# Binder replacements against a DUF4352 domain-containing protein

The target is the DUF4352 domain-containing protein from Halapricum salinum.

Target sequence: MVGGGLAGCGGTGFSGTVGTNETPFSVEHSHDYDATPSGTRYVISVTATNDGNDPVPEDNRRPKFACVFRDESGDTIHETSRELLESIPPGGSVDLEFILAVDVDQAKRYVLSVGWAPDQESGE

Starting binder: MRLIERIESFRPSEGRRPYINVYRDGDRYFYRDLSADGRLRELPPDFGESTSPPPDLVAVARRLRAQ

Predicted complex (target, then binder):
């Protein structure tokens, strides 16, 4: 039990990071542990601000916001993504929520990523 | 009616892969779950208060109602 490298944290907690960001958005995020009558969940609140000089989407470059929830071993419990098609002007912001409502007790980390949706028309 | 958002989800333990399109038509919102029957359904005005909808769709509804 005595882990000298724990730096006094003691326990494990739920935490998150931004993994990759290929876009001009700046990303703020926080999380909350939420109890409901039917169970518990994590809610990840994200505010993304377009710090670029152009509206997004521009042309067919649509932003894709993804959140991956992982357990202690690093295995994926749930992943989700949101492709936004409405324009966000320079200096504008969008608020997003990502929710984990299954296997909540197993979740230890989340990783956000912001990239571009595939520029694909009839591949689906 | 205009497509405004796409939601894609995956839960490895269940193998389900919801793929949901969200649409706007004036002040009304609709969705299709393309991983299911694909039928067009309206987001109710109080979506997320009296039903047990998919959490990812609840998150989208909260954002749209905040506009």

Every target–binder structure here is a model, and every binding outcome is predicted rather than measured.

## Step 1: p.Ile4Arg and p.Val60Gln

Can polar residues replace hydrophobic ones in the binder's first strand and helix?

Result: The pair is computed to be strongly unfavorable. Originally, Ile4 pairs backbones with target Leu85 and touches Glu86, while Val60 meets target Arg82. The variant cannot be placed reliably, and either replacement could be responsible.

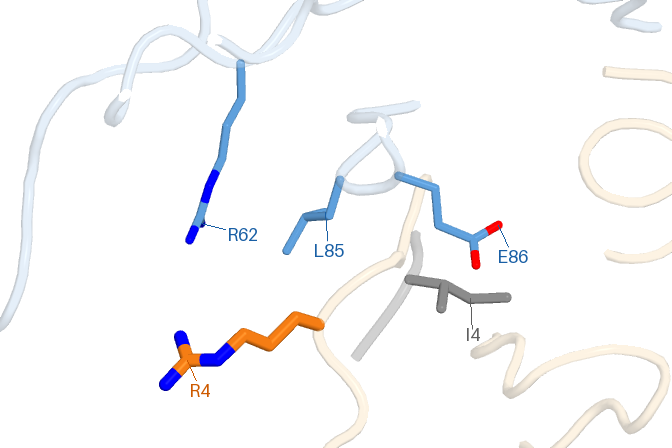
p.Ile4Arg is overlaid on the earlier pose near target Leu85 and Glu86, with the old side chain gray, the new orange and target residues blue. Throughout, dashed lines are the polar contacts of just the one model drawn; a bond that most other predictions lack is treated as absent in the text.

## Step 2: p.Tyr19Arg and p.Asp56Thr

What if the second strand gains a charge and the helix loses one?

Result: The change is computed to be neutral, so the starting design stays. Neither residue at 19 holds a target contact. Asp56 grazes target His78, Thr80 and Ile99, and threonine only Thr80, suggesting little to lose in this design.

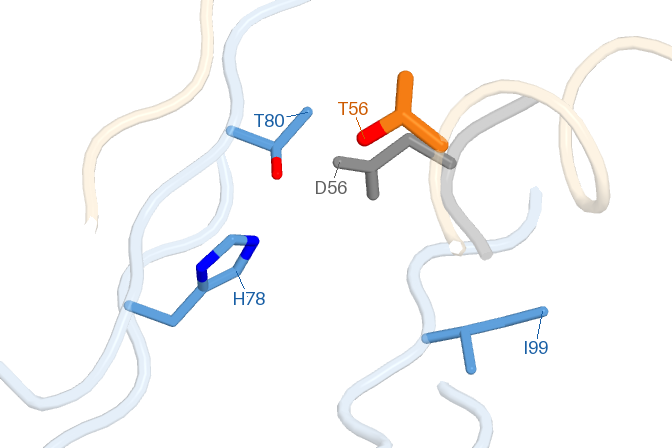
p.Asp56Thr is shown with target His78, Thr80 and Ile99.

## Step 3: p.Glu5Asp and p.Phe10Trp

How do a shorter acid and a larger ring fare in the first strand?

Result: They are computed to be strongly unfavorable, leaving no dependable placement. Aspartate may be too short for Glu5's salt bridge to target Arg82, or tryptophan may disturb Phe10's backbone pairing with target Glu79.

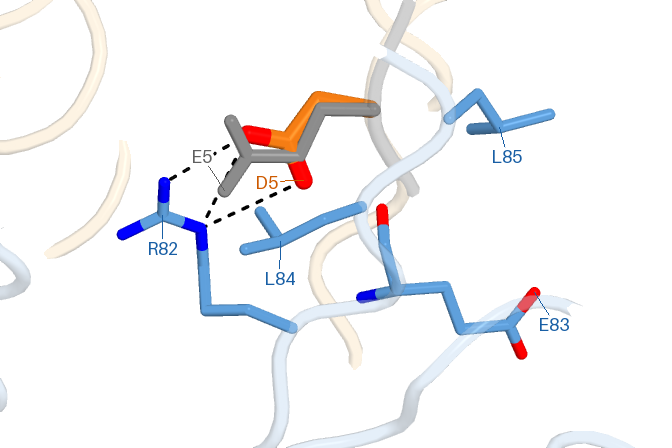
p.Glu5Asp is shown with target Arg82 and Leu84.

## Step 4: p.Ser9Ile and p.Tyr29Leu

Do aliphatic side chains suit the first and third strands?

Result: This pair is computed to be favorable and gives the best design so far. Ser9's hydrogen bond to target Thr80 yields to glancing contacts with His78, Glu79 and Thr80, while binder position 29 stays outside the interface. The contacts do not explain the gain, though isoleucine's preference for strands might contribute.

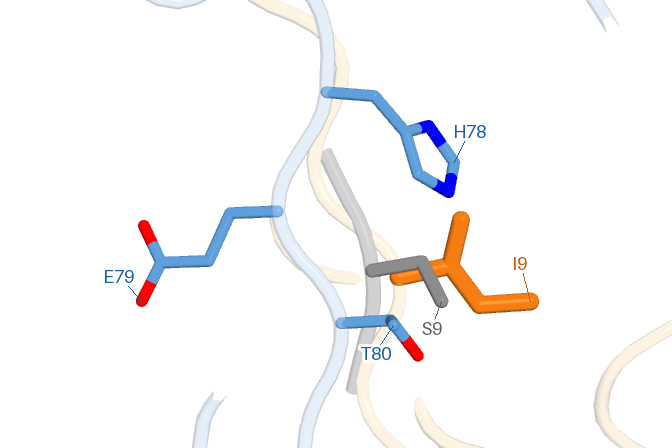
p.Ser9Ile is shown with target His78, Glu79 and Thr80.

## Step 5: p.Leu57Phe and p.Arg62Lys

What follows from putting phenylalanine and lysine in the binder's helix?

Result: Together they are computed to be favorable, and both carry forward. Neither new residue steadily touches the target, and binder Arg62's salt bridge to target Glu97 disappears. However, Asp56 trades a hydrogen bond to target Thr80 for bonds to His78 and the Ile99 backbone, suggesting a better-seated helix.

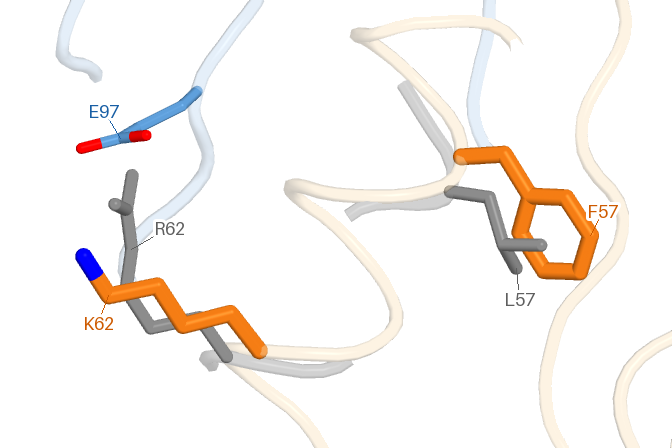
p.Arg62Lys and p.Leu57Phe are shown with target Glu97.

## Step 6: p.Arg6Trp and p.Phe10Glu

Can the first strand take a ring at 6 and an acid at 10?

Result: The combination is computed to be strongly unfavorable, and its placement is uncertain. Arg6 and Phe10 pair backbones with target Glu83 and Glu79, respectively. Removing a positive charge and adding a negative one beside these acids may upset that pairing.

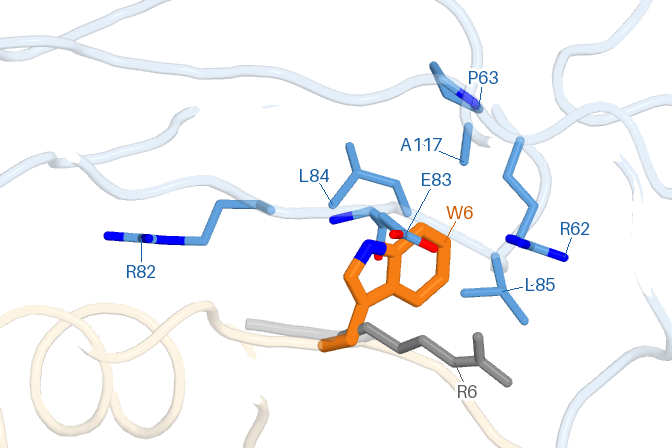
p.Arg6Trp is overlaid on the earlier pose near target Arg62 and Glu83.

## Step 7: p.Ser52Asn

Does exchanging a hydroxyl for an amide matter in this binder loop?

Result: The replacement is computed to be neutral and is not kept. Neither side chain engages the target consistently, which probably explains the tolerance.

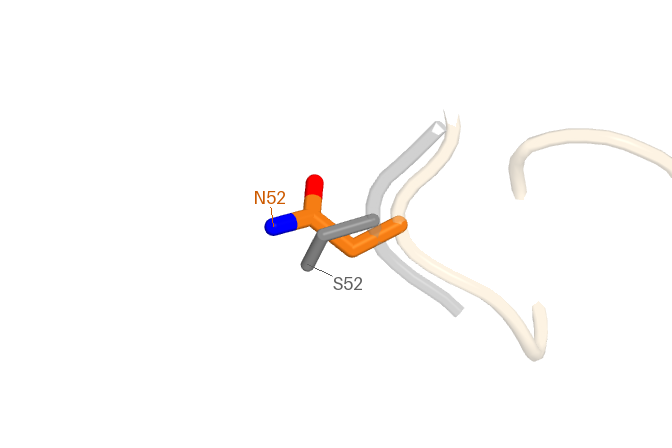
p.Ser52Asn is shown with no target residue close enough to draw.

## Step 8: p.Leu3Arg

How does a positive charge fare early in the first strand?

Result: It is computed to be strongly unfavorable. Leu3 rests against target Leu85, whereas the variant finds no reliable position. Charged arginine is probably a poor partner for that hydrophobic side chain.

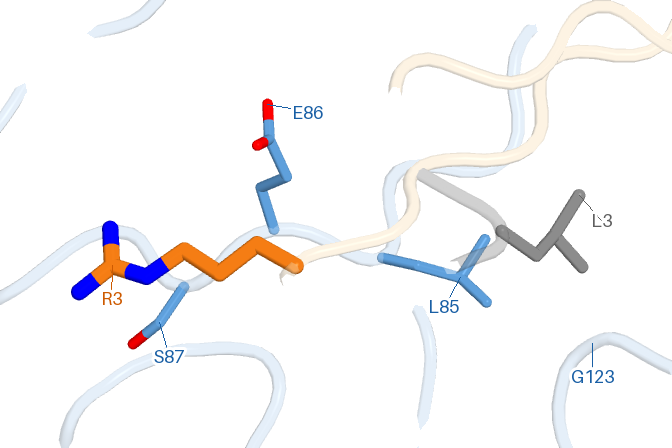
p.Leu3Arg is overlaid on the earlier pose near target Leu85 and Glu86.

## Step 9: p.Arg11Tyr

What does an aromatic ring do in the loop after the first strand?

Result: Tyrosine is computed to be favorable and joins the best design so far. It retains arginine's contact with target Val102 and adds His78. Its broad, flat ring plausibly covers this surface better than a flexible, charged chain.

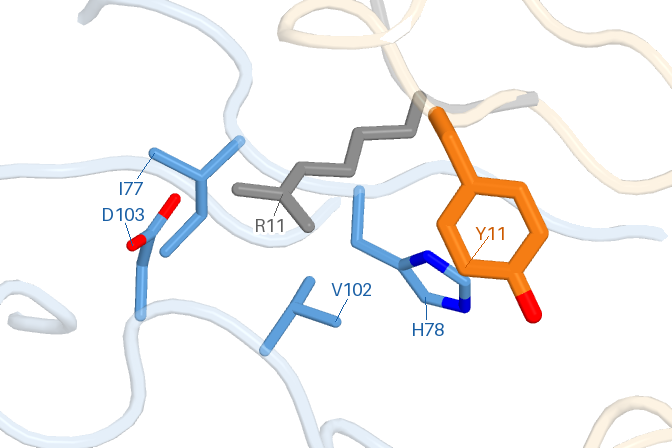
p.Arg11Tyr is shown with target His78 and Val102.

## Step 10: p.Leu3Arg and p.Ser35Thr

What if arginine at 3 comes with a threonine in a loop?

Result: This step is computed to be strongly unfavorable. Arg3 still reaches target Leu85, but the binder shifts, suggesting that contact alone cannot substitute for hydrophobic fit. Position 35 has no lasting target contact before or after.

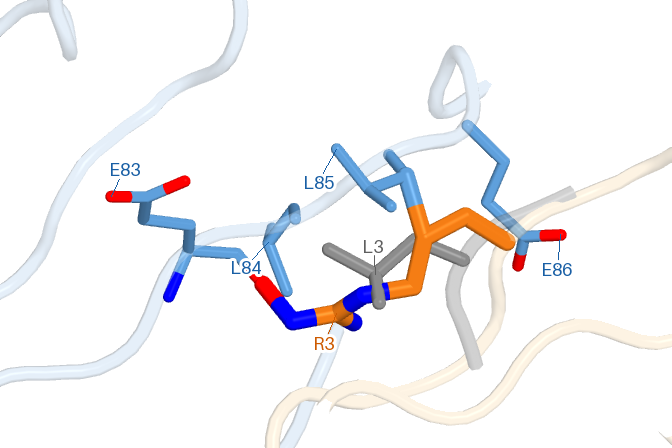
p.Leu3Arg is shown near target Leu85 and Glu86, with the old binder overlaid on the new pose.

## Step 11: p.Leu3Arg

How does this replacement fare alone, now that Tyr11 is present?

Result: Again it is computed to be strongly unfavorable, so the penalty does not require Thr35. The binder shifts, position 3 leaves target Leu85, and Arg24 loses its salt bridge to target Glu86.

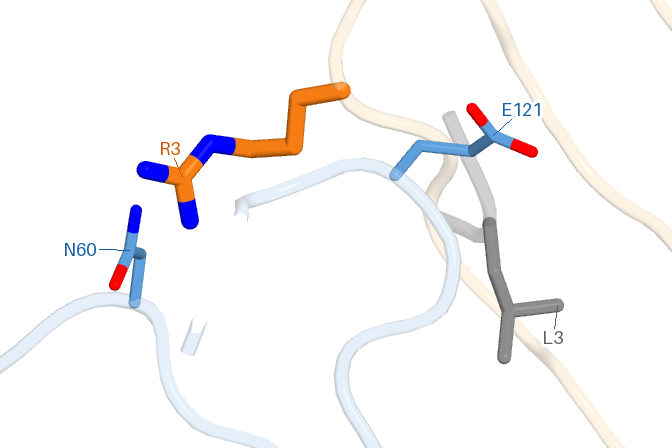
p.Leu3Arg is shown near target Asn60 and Glu121, with the old binder overlaid on the new pose.

## Step 12: p.Glu8Met

Can an uncharged chain replace this first-strand acid?

Result: Methionine is computed to be neutral and is not adopted. It adds contact with target Glu79 and keeps the hydrogen bonds to Thr80 and Ser81. These use the binder's backbone, which may explain why either side chain serves.

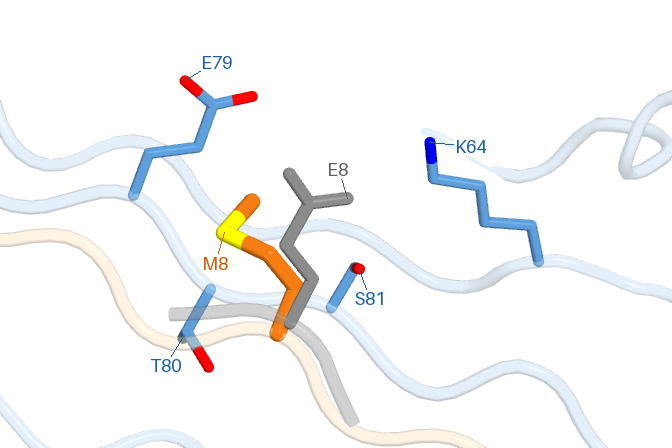
p.Glu8Met is shown with target Lys64, Glu79, Thr80 and Ser81.

## Step 13: p.Phe57Leu

What happens when helix position 57 returns to leucine?

Result: The reversal is computed to be unfavorable, so Phe57 stays. Neither residue steadily contacts the target, but Asp56 switches its hydrogen bond from target His78 back to Thr80. Phenylalanine thus seems to help indirectly, perhaps by positioning its neighbor.

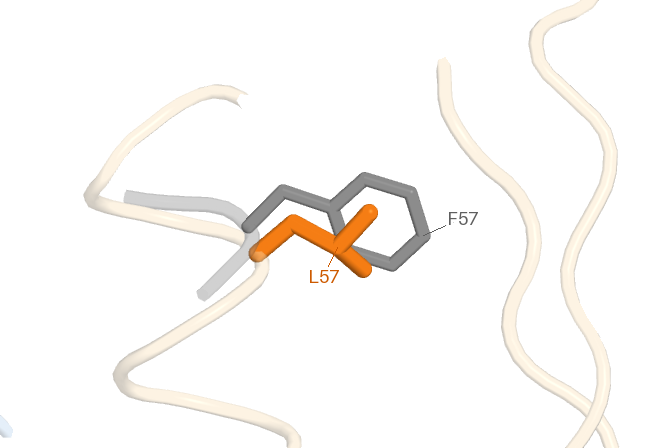
p.Phe57Leu is shown with no target residue within drawing range.

## Step 14: p.Leu3Arg and p.Pro12Ala

What comes of combining arginine at 3 with a more flexible loop?

Result: The pair is computed to be strongly unfavorable, with no trustworthy placement. Beforehand, Leu3 meets target Leu85, and Pro12 lies against target Thr76 and Ile77. Arg3 alone carries a large penalty, so alanine's effect is unknown.

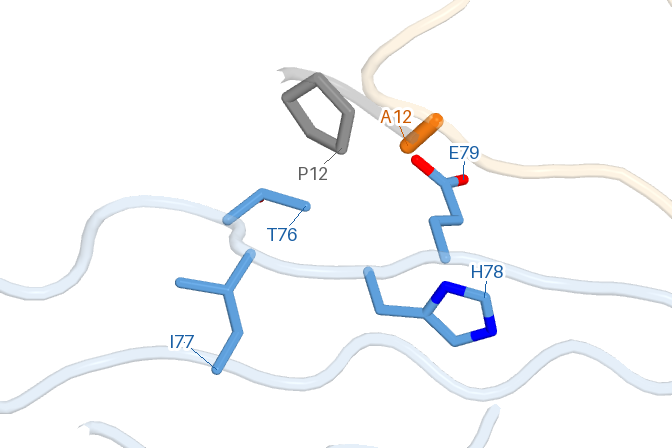
p.Pro12Ala is overlaid on the earlier pose near target Thr76 and Ile77.

## Step 15: p.Pro18Tyr and p.Asp56Glu

Do a loop tyrosine and a longer helix acid suit the binder?

Result: They are computed to be unfavorable. Glu56 keeps aspartate's contacts with target His78, Thr80 and Arg82, but loses the Arg82 salt bridge and the Ile99 backbone hydrogen bond. It may be too long, although binder position 18, outside the interface, could affect the fold.

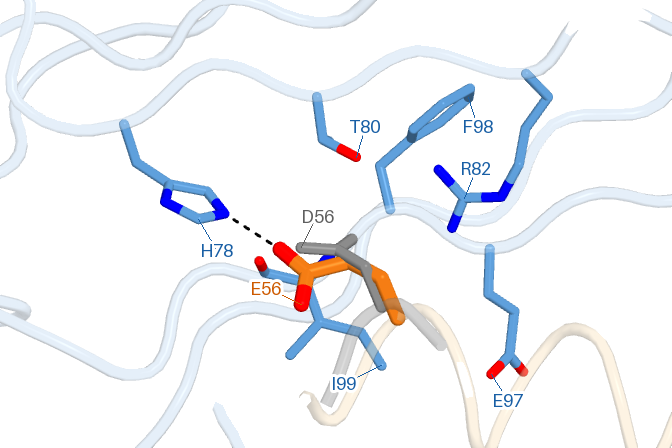
p.Asp56Glu is shown with target His78, Arg82 and Ile99.

## Step 16: p.Arg63Ile

Can a branched hydrophobic residue replace this helix arginine?

Result: Isoleucine is computed to be strongly unfavorable. Arg63 hydrogen-bonds to the backbone of target Asp95 and touches Leu96, whereas isoleucine meets Glu97 instead. Binder Pro55 also loses target Ile99. Arginine's reach and bonding apparently outweigh its proximity to positively charged target Arg82.

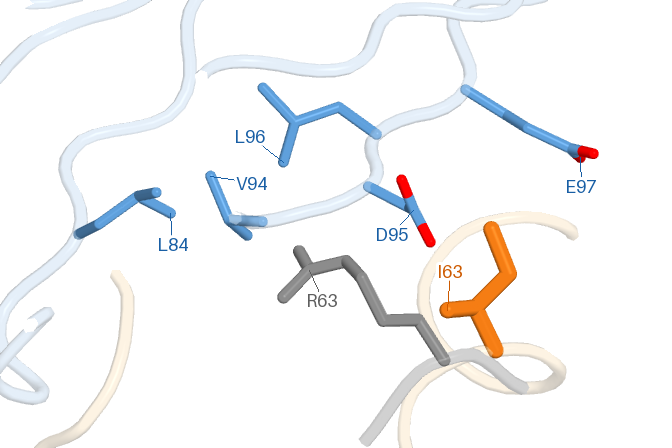
p.Arg63Ile is shown with target Asp95, Leu96 and Glu97.

## Step 17: p.Leu3Tyr and p.Asp56Trp

How do large rings fare in the first strand and helix?

Result: Together they are computed to be strongly unfavorable, and no convincing complex emerges. Tyrosine may fit target Leu85 less well than leucine, or tryptophan may disrupt Asp56's polar bonds to target His78, Arg82 and Ile99.

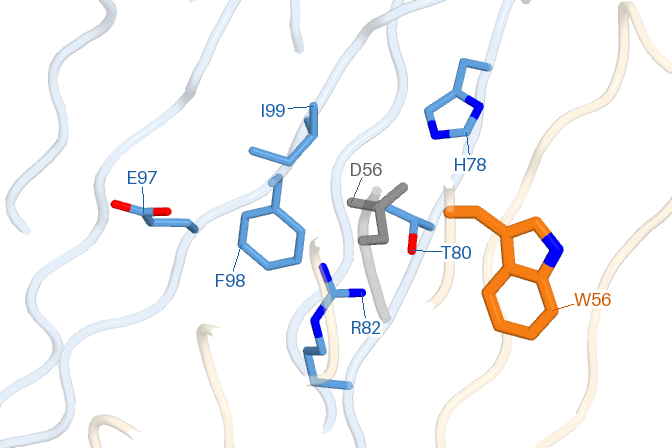
p.Asp56Trp is overlaid on the earlier pose near target His78, Arg82 and Ile99.

## Step 18: p.Glu5Met

What if first-strand position 5 loses its charge?

Result: The replacement is computed to be unfavorable. Methionine keeps contact with target Leu84 and adds Arg82, but binder Arg63 loses target Leu96. An acid may better suit these positively charged surroundings, even without a salt bridge.

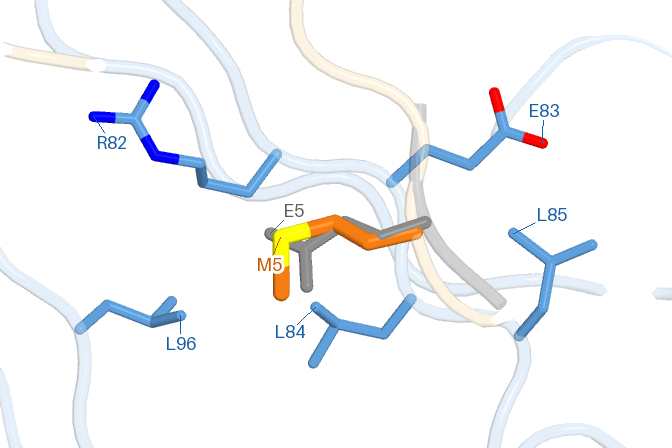
p.Glu5Met is shown with target Arg82, Leu84 and Leu96.

## Step 19: p.Ile9Phe and p.Asp56Ile

Does more hydrophobic bulk suit the first strand and helix?

Result: This pair is computed to be strongly unfavorable. Phe9 meets target His78 and Thr80 more fully than isoleucine, but Ile56 only brushes Thr80. Losing aspartate's hydrogen bonds and salt bridge is the likely cost, though neither replacement is tested alone.

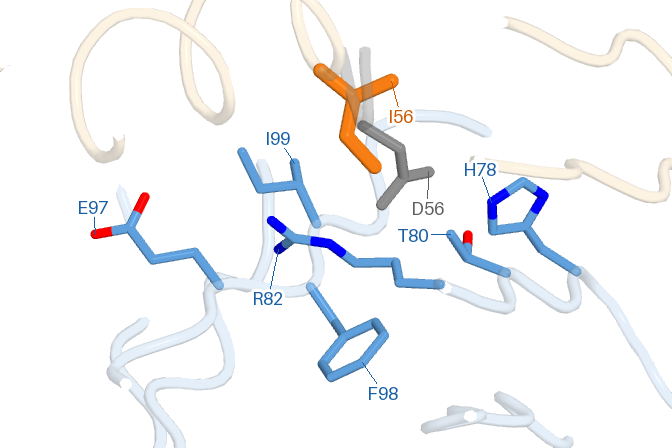
p.Asp56Ile is shown with target His78, Thr80, Arg82 and Ile99.

## The design with p.Ser9Ile, p.Arg11Tyr, p.Tyr29Leu, p.Leu57Phe and p.Arg62Lys

The best design overall comes from step 9. It is computed to be far more favorable than the start, with a confidently predicted interface.

Final sequence: MRLIERIEIFYPSEGRRPYINVYRDGDRLFYRDLSADGRLRELPPDFGESTSPPPDFVAVAKRLRAQ

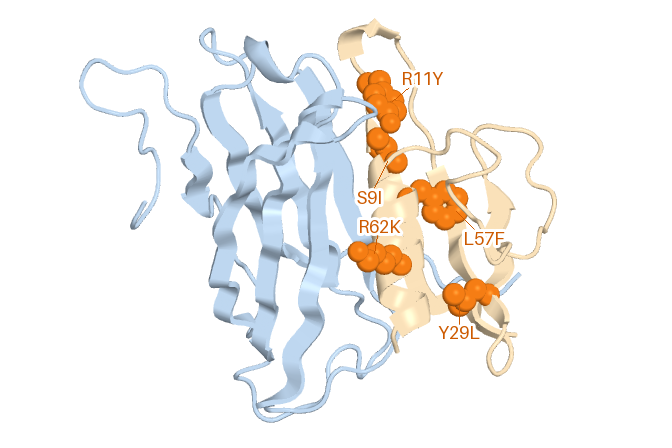
The final complex shows the target in pale blue, the binder in pale orange and the replaced side chains as orange spheres.

## What this target wants from a binder

The predictions favor a binder strand whose positions 4, 6, 8 and 10 pair backbones with target Leu85, Glu83, Ser81 and Glu79. At one end, they favor hydrophobic Leu3 against target Leu85; at the other, aromatic Tyr11 against target His78 and Val102. Between them, glutamate suits position 5 better than methionine, while position 8 accepts either.

On the helix, they favor Arg63 reaching the target's Asp95 backbone, Phe57 as indirect support, and probably a short acid at 56 for target His78, Arg82 and Ile99.

They argue against arginine at 3, isoleucine at 63 and, on the evidence of paired replacements only, longer or hydrophobic side chains at 56.